# Side-chain substitutions in a minibinder for an MmyB-like ligand binding domain

The starting design was a 67-residue minibinder that laid a strand and two helices against the ligand binding domain of an MmyB-like transcription regulator from Actinomycetes. Every structure and outcome described here was computed rather than measured.

Target sequence: MHGWTDVPAYVLGWSQDVLARNPLAGALHSRFAHDDNMLRMIFLDPAGREFFRDWSETACAAVAELREIALMVPDERGLAELVGELSIKSPQFRRLWAEQRSGETVRRRIRLSHPEVDELRLSREVFLIAGAPGQRLVTYQAEPGSPSADALALLATLAAPDLGESGPSA

Starting binder sequence: SDEEEEEEAREFAESLKKVAKDKNADVSFEPKKDGKGTIYIIYFDGDISDAEIIDLIAEILEELRRQ

Backbone model:
């Protein structure tokens, strides 16, 4: 059951730390230096502005979500430190955080840009994981038969691990 | 529209639930308190690592697309 899939997927913690991702999600994020936290990817990494085609909407929704988390678990480890870092390093985060917006969500249908495959139009699905408070499973799917499906398949072949000397056992 | 997105989400969740059962996973969904959107919750039997969750959901979603 270790075949390649065309579904980028990753797990986020309370503060949007990327706790795990599959190879295709890693390939999507390949140009980021700050690929360990979604807020850092959006606000601190130069690649973020080009990767998220609808950056302003993405940024607004991410801040609204972080504010909801801060209200639910104000003492969550690392949360205050993340907010502090983002506030110091990003005028855009600082402005959005001060505006105290709420009720915005990341749209299900999103547009991404990747240098290897250009534009990707994907459905972003988010699941809460029962028994793991704060963890969110995020998946991206392309419409079957679409150019984005072809692009994901291409990206998957470019990210495929070499089955050389130390390949994983089944 | 918001109504159209909600119906698509419901249909997606119901279809996902069917495929997930064959792989010892379950999916439920509920409307958000603000009436704007849907919360999806996925359930796995026993202790399962993040890497295993990722592999399993990718398998489930790929199978769903084939149907």
């Amino acid at each position: 059951m270790h075949g390649w899939t065309d579904v980028p997927a990753y797990v986020l913690g309370w503060s949007q730390d990327v706790l795990a991702r599959n190879p295709l999600a890693g390939a999507l994020h390949s140009r980021f230096a700050h690929d360990d936290n979604m807020l850092r990817m959006i606000f601190l990494d130069p690649a973020g502005r080009e990767f998220f085609r609808d950056w302003s909407e993405t940024a607004c929704a991410a801040v609204a979500e972080l504010r909801e988390i801060a209200l639910m678990v104000p003492d969550e480890r690392g949360l205050a430190e993340l907010v502090g870092e983002l506030s110091i390093k990003s005028p855009q985060f600082r402005r959005l955080w001060a505006e105290q917006r709420s009720g915005e969500t990341v749209r299900r249908r999103i547009r991404l840009s990747h240098p290897e495959v250009d534009e990707l139009r994907l459905s972003r699905e988010v699941f809460l994981i029962a028994g793991a408070p704060g963890q969110r499973l995020v998946t991206y799917q392309a419409e079957p038969g679409s150019p984005s499906a072809d692009a994901l398949a291409l990206l998957a072949t470019l990210a495929a691990p070499d089955l050389g000397e130390s390949g994983p056992s089944a | 529209s918001d109504e159209e997105e909600e119906e698509e989400a419901r249909e997606f969740a119901e279809s996902l639930k069917k495929v997930a059962k064959d792989k010892n996973a379950d999916v439920s969904f509920e409307p958000k308190k603000d009436g704007k959107g849907t919360i999806y919750i996925i359930y796995f039997d026993g202790d399962i690592s993040d890497a295993e969750i990722i592999d399993l959901i990718a398998e489930i979603l790929e199978e769903l697309r084939r149907q």

The binder's strand 2 paired with a target strand, with Y40 and I42 forming backbone hydrogen bonds to target L128 and A130. Helix 2 covered the adjoining sheet, with D50 on target V11, I54 beside target A20, and I57 and L61 near target T139. From helix 1, F12 and L16 rested on target E125 and F127, while E8 formed salt bridges with target R108 and R109. Each variant was built on the running best and compared with it. All substitutions refer to the binder.

## The binder's sheet and its neighbors

The first variant was F29→L, at a strand 1 position without lasting target contact. Predicted affinity increased, and this became the running best. Leucine made no lasting contact either, so the interface did not explain the gain.

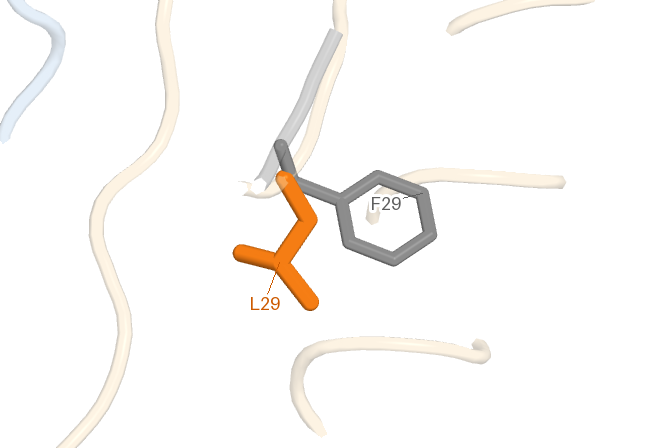
F29→L, with no target residue near enough to draw; close-ups show old side chains in gray, new ones in orange and target residues in blue. Each close-up shows one of several predicted models, with close polar atoms joined by dashes; a bond that most other predictions lack is treated as absent in the text.

F44→L and I57→T were tested together. Loop residue F44 had touched target I129, and I57 had lain on target F127, L137 and T139. Computed binding fell sharply, and both were discarded. No reliable pose emerged. A polar threonine may suit this largely nonpolar patch poorly, but its effect could not be separated from that of L44.

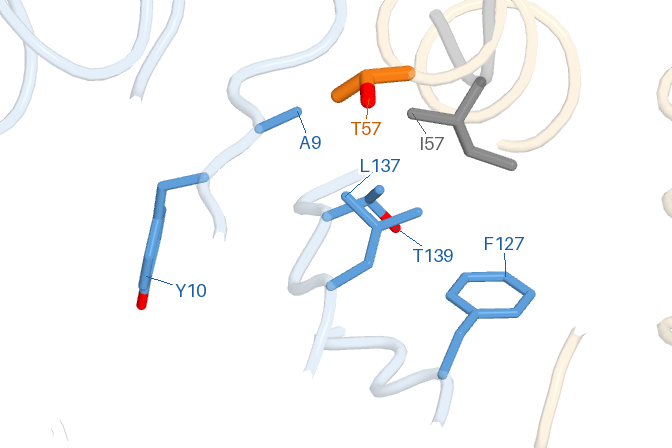
I57→T, laid onto the earlier pose, with target A9, Y10, F127, L137 and T139.

Another variant combined E5→R, F12→W, I42→L and E62→L. E5 had no regular partner, F12 met target E125, I42 covered target F127 and I129, and E62 touched target T5 and hydrogen-bonded to the backbone of target D6. The calculation strongly disfavored the set, which was dropped. W12 shifted to target F127, L42 kept the strand pairing but left target I129, and L62 could not make glutamate's hydrogen bond. The E8 salt bridges also vanished, leaving several possible causes.

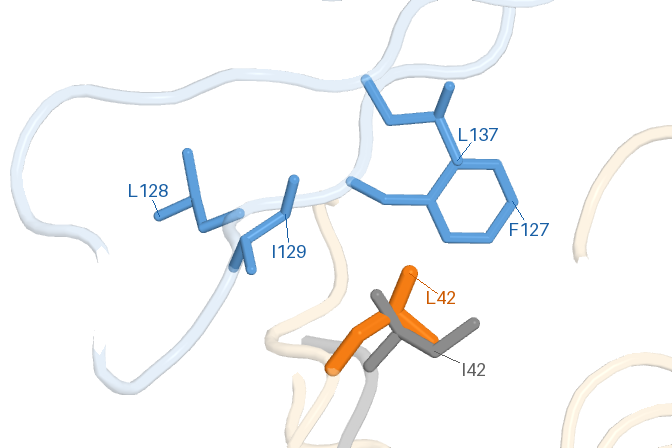
I42→L with target F127, L128, I129 and L137.

E8→Q, K36→R, I41→F and I42→P altered the salt-bridging glutamate, a loop lysine touching target G103, and the strand residues lying along target F127 to A130. The result was a far poorer predicted binder, was not kept, and could not be placed with confidence. Proline lacks the amide hydrogen needed for strand pairing, making P42 a plausible but unproven cause.

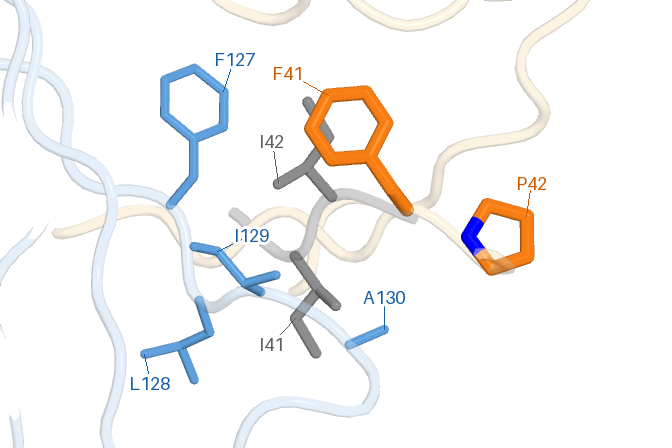
I42→P and I41→F, laid onto the earlier pose, with target F127, L128, I129 and A130.

## Helix 2 and the loops

D34→E lengthened a loop residue near the like-charged target E68, and A51→Q changed a helix 2 residue with no persistent contact. The modelled interface improved, and both were carried forward. E34 remained near target E68, Q51 grazed target A20, R21 and N22, and Y40 gained a backbone hydrogen bond with target V126. Longer strand pairing may have helped, though neither substitution was tested alone.

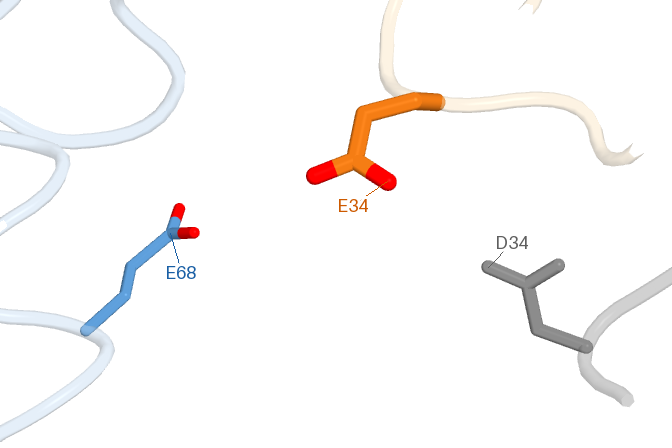
D34→E beside target E68, with the old binder laid onto the new pose.

L61→I changed a residue that sat against target V7, T139 and Q141, its backbone hydrogen-bonded to the last of these. Predicted affinity decreased, so leucine stayed. Isoleucine kept the same neighbors but lacked the hydrogen bond, perhaps because branching close to the backbone shifted the helix.

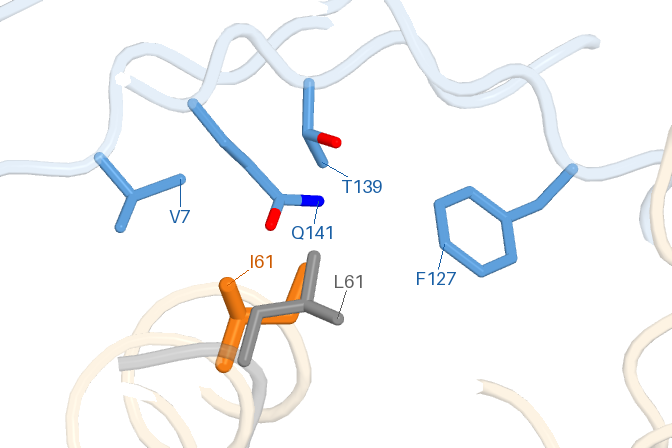
L61→I with target V7, F127, T139 and Q141.

A9→R, I41→V, G46→P and D50→L came as a group. Binder A9 and G46 had no stable contacts, I41 touched target L128, and D50 lay on target V11. Computed binding went up, and all four entered the running best. R9 and P46 remained without partners, V41 also reached target A130, and L50 spread over target V11, L19 and A20. Replacing a charge with leucine on this hydrophobic patch was a likely contributor, although the gain belonged to the group.

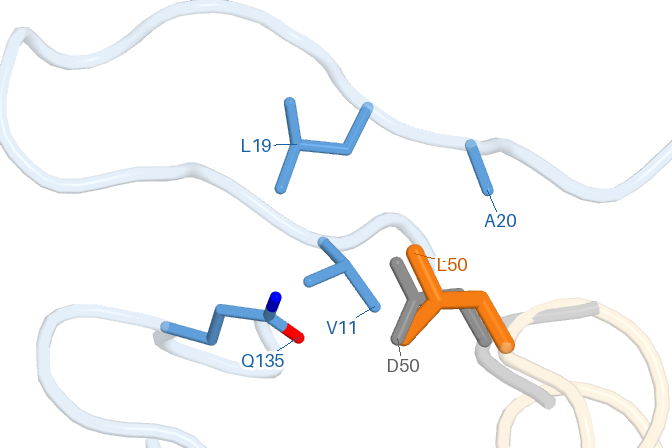
D50→L with target V11, L19, A20 and Q135.

L61→I was then tried in this new background, where leucine still met target V7, T139 and Q141. Predicted affinity was essentially unchanged, and L61 was retained. Isoleucine touched the same residues. Here leucine already lacked the hydrogen bond to target Q141, so there may have been less to lose.

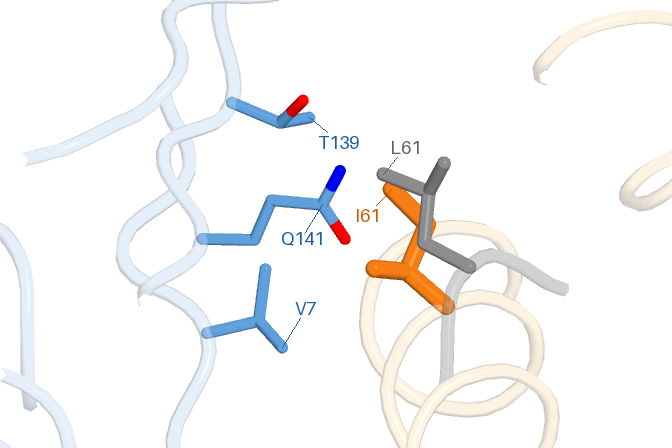
L61→I with target V7, T139 and Q141.

## The strand edge and the flanking contacts

Y43→V shortened a strand 2 residue resting on target A130. The calculation showed no clear preference, and tyrosine stayed. Valine preserved the contact, suggesting that the aromatic ring added little.

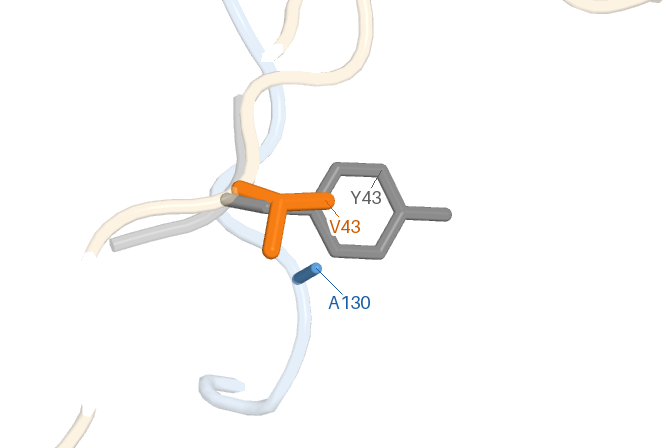
Y43→V with target A130.

E34→R reversed a charge beside target M72, while I57→V trimmed the side chain over target F127, L137 and T139. Computed binding held level, and neither was adopted. R34 added contact with target L71, whereas V57 no longer reached target T139. The changes may each have been minor, or may have cancelled.

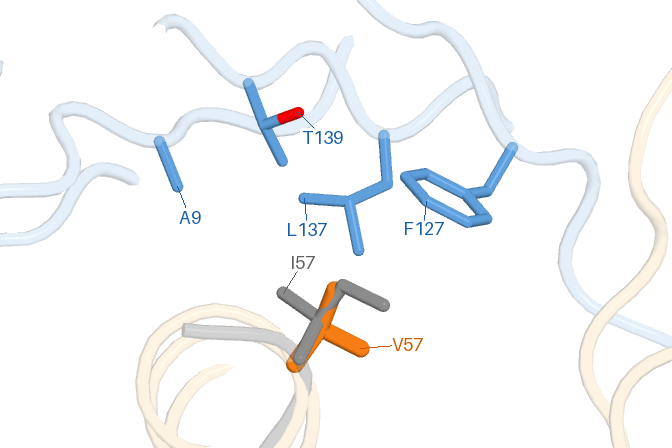
I57→V with target A9, F127, L137 and T139.

F12→Y added a hydroxyl to the helix 1 ring lying on target E125. The modelled interface neither improved nor deteriorated, so F12 remained. Tyrosine traded that contact for a hydrogen bond to target Q141, apparently an even exchange.

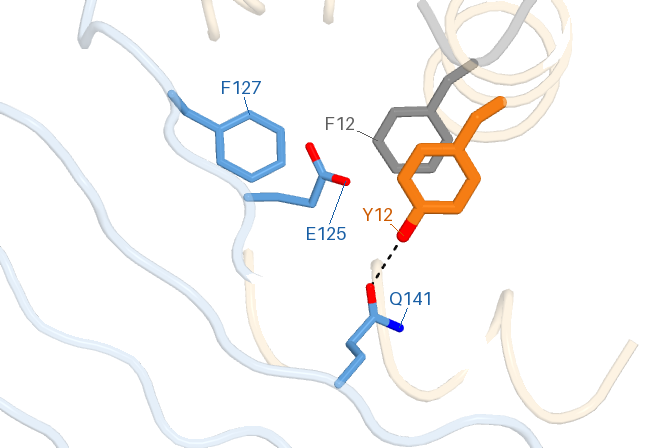
F12→Y with target E125, F127 and Q141.

E8→P, F12→H, F44→Y and R65→Y followed together. E8 had paired with target R108, F12 had touched target E125, F44 had no consistent contact at this stage, and R65 had met target P144. Predicted affinity decreased greatly, and the running best stood. Y44 reached target I129 and Y65 added target Q141, but the salt bridge was gone, H12 only brushed target R108, and binder R9 now lay near that same positive charge. Proline may have distorted helix 1, though no single cause was isolated.

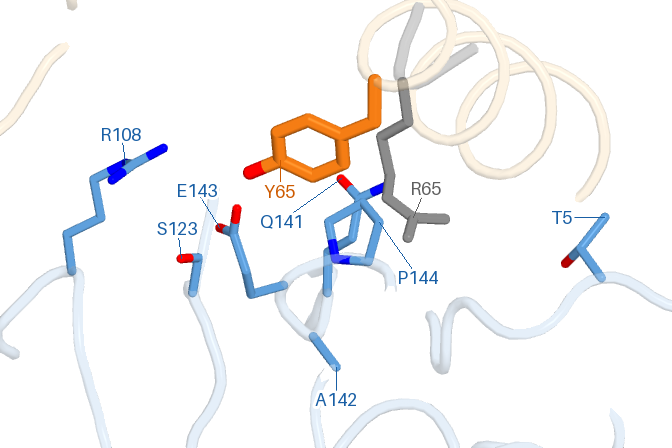
R65→Y with target T5, R108, S123, Q141, A142, E143 and P144.

## Helix 2 and the paired strand

L50→F enlarged the residue covering target V11, L19 and A20. This was strongly disfavored by the calculation and set aside. Phenylalanine touched only target L19, while I54 lost target A9 and I57 lost target T139. The rigid ring probably fitted poorly and disturbed the seating of the helix.

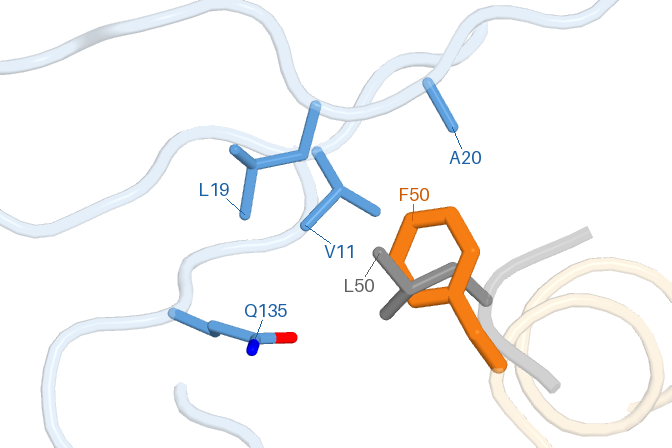
L50→F with target V11, L19, A20 and Q135.

I54→V removed one carbon from a side chain amid target A9, V11, A20, R21 and N22. The variant was a better predicted binder and became the running best. Valine exchanged target V11 for Y10. Meanwhile binder I42 gained target F127, and binder F44 and I53 gained target L137. The smaller side chain may have let its neighbors settle closer.

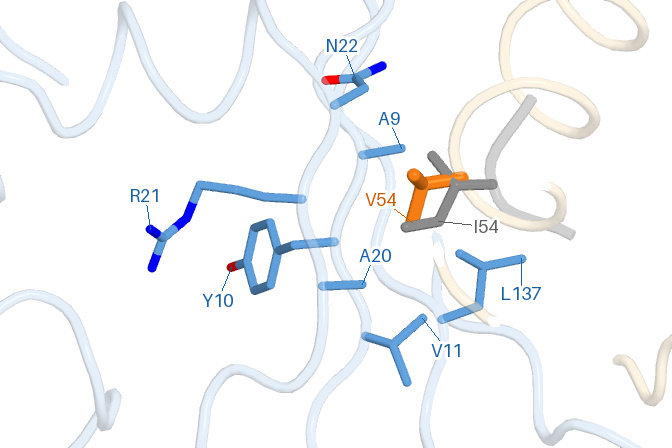
I54→V with target A9, Y10, V11, A20, R21, N22 and L137.

Y40→H altered the strand residue that lay against target F127 and paired with the backbone of target L128. Computed binding dropped steeply, and tyrosine was kept. Histidine preserved both interactions, so the contacts did not account for the loss. Its smaller, more polar ring may have covered target F127 less well.

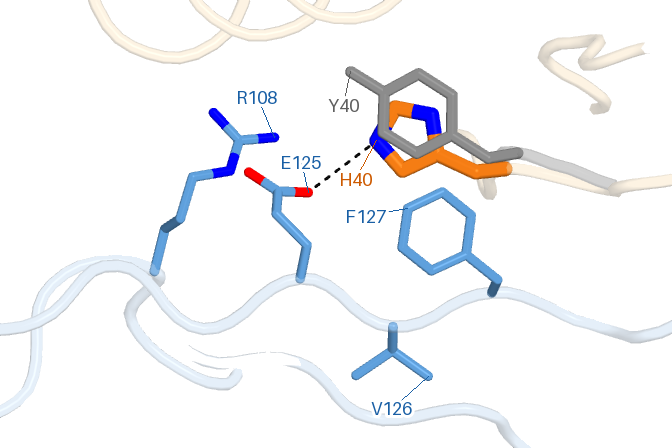
Y40→H with target R108, E125, V126 and F127.

R65→Q removed the charge from the helix 2 residue on target P144. Predicted affinity stayed about the same, and arginine remained. Glutamine only skimmed target V7, Q141, A142 and P144, and E62 lost its hydrogen bond to target D6, suggesting that this edge contributed little.

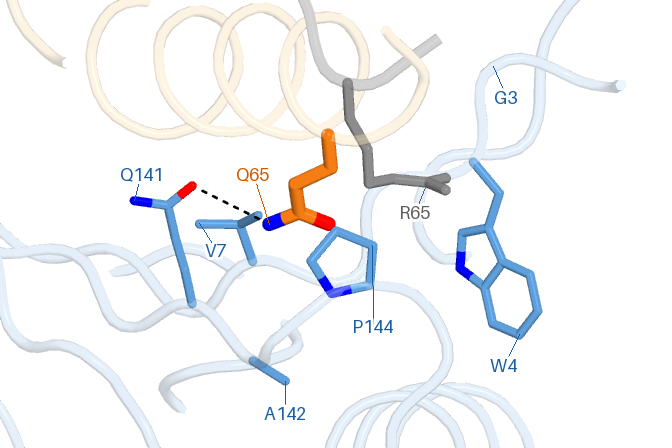
R65→Q with target G3, W4, V7, Q141, A142 and P144.

## What the target asks of a binder

The best design overall carried A9→R, F29→L, D34→E, I41→V, G46→P, D50→L, A51→Q and I54→V. It was a far better predicted binder than the start, and its interface was modelled with confidence.

Final binder sequence: SDEEEEEERREFAESLKKVAKDKNADVSLEPKKEGKGTIYVIYFDPDISLQEIVDLIAEILEELRRQ

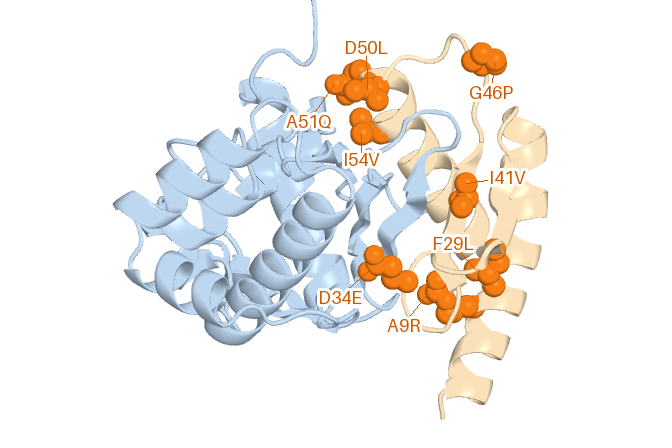
The final complex, with the target in pale blue, the binder in pale orange and side chains that differ from the start as orange spheres.

The predictions favored a strand paired with target L128 and A130, with tyrosine rather than histidine at binder position 40. Binder L16, Y40, I42 and I57 supplied hydrophobic cover for target F127, and I42 and I53 did so for target I129. Helix 2 fared best with moderate aliphatic side chains: leucine at 50 on target V11 and L19, valine at 54 by target A9 and A20, and leucine at 61 between target V7, T139 and Q141. At the rim, binder Q51 and E62 hydrogen-bonded to the backbone of target R21 and D6.

The calculation tolerated valine at binder position 43, tyrosine at 12 and glutamine at 65. It argued most clearly against phenylalanine at 50 and histidine at 40. Proline in the paired strand or helix 1, and threonine at 57, also warranted caution, although each was tested only alongside other substitutions.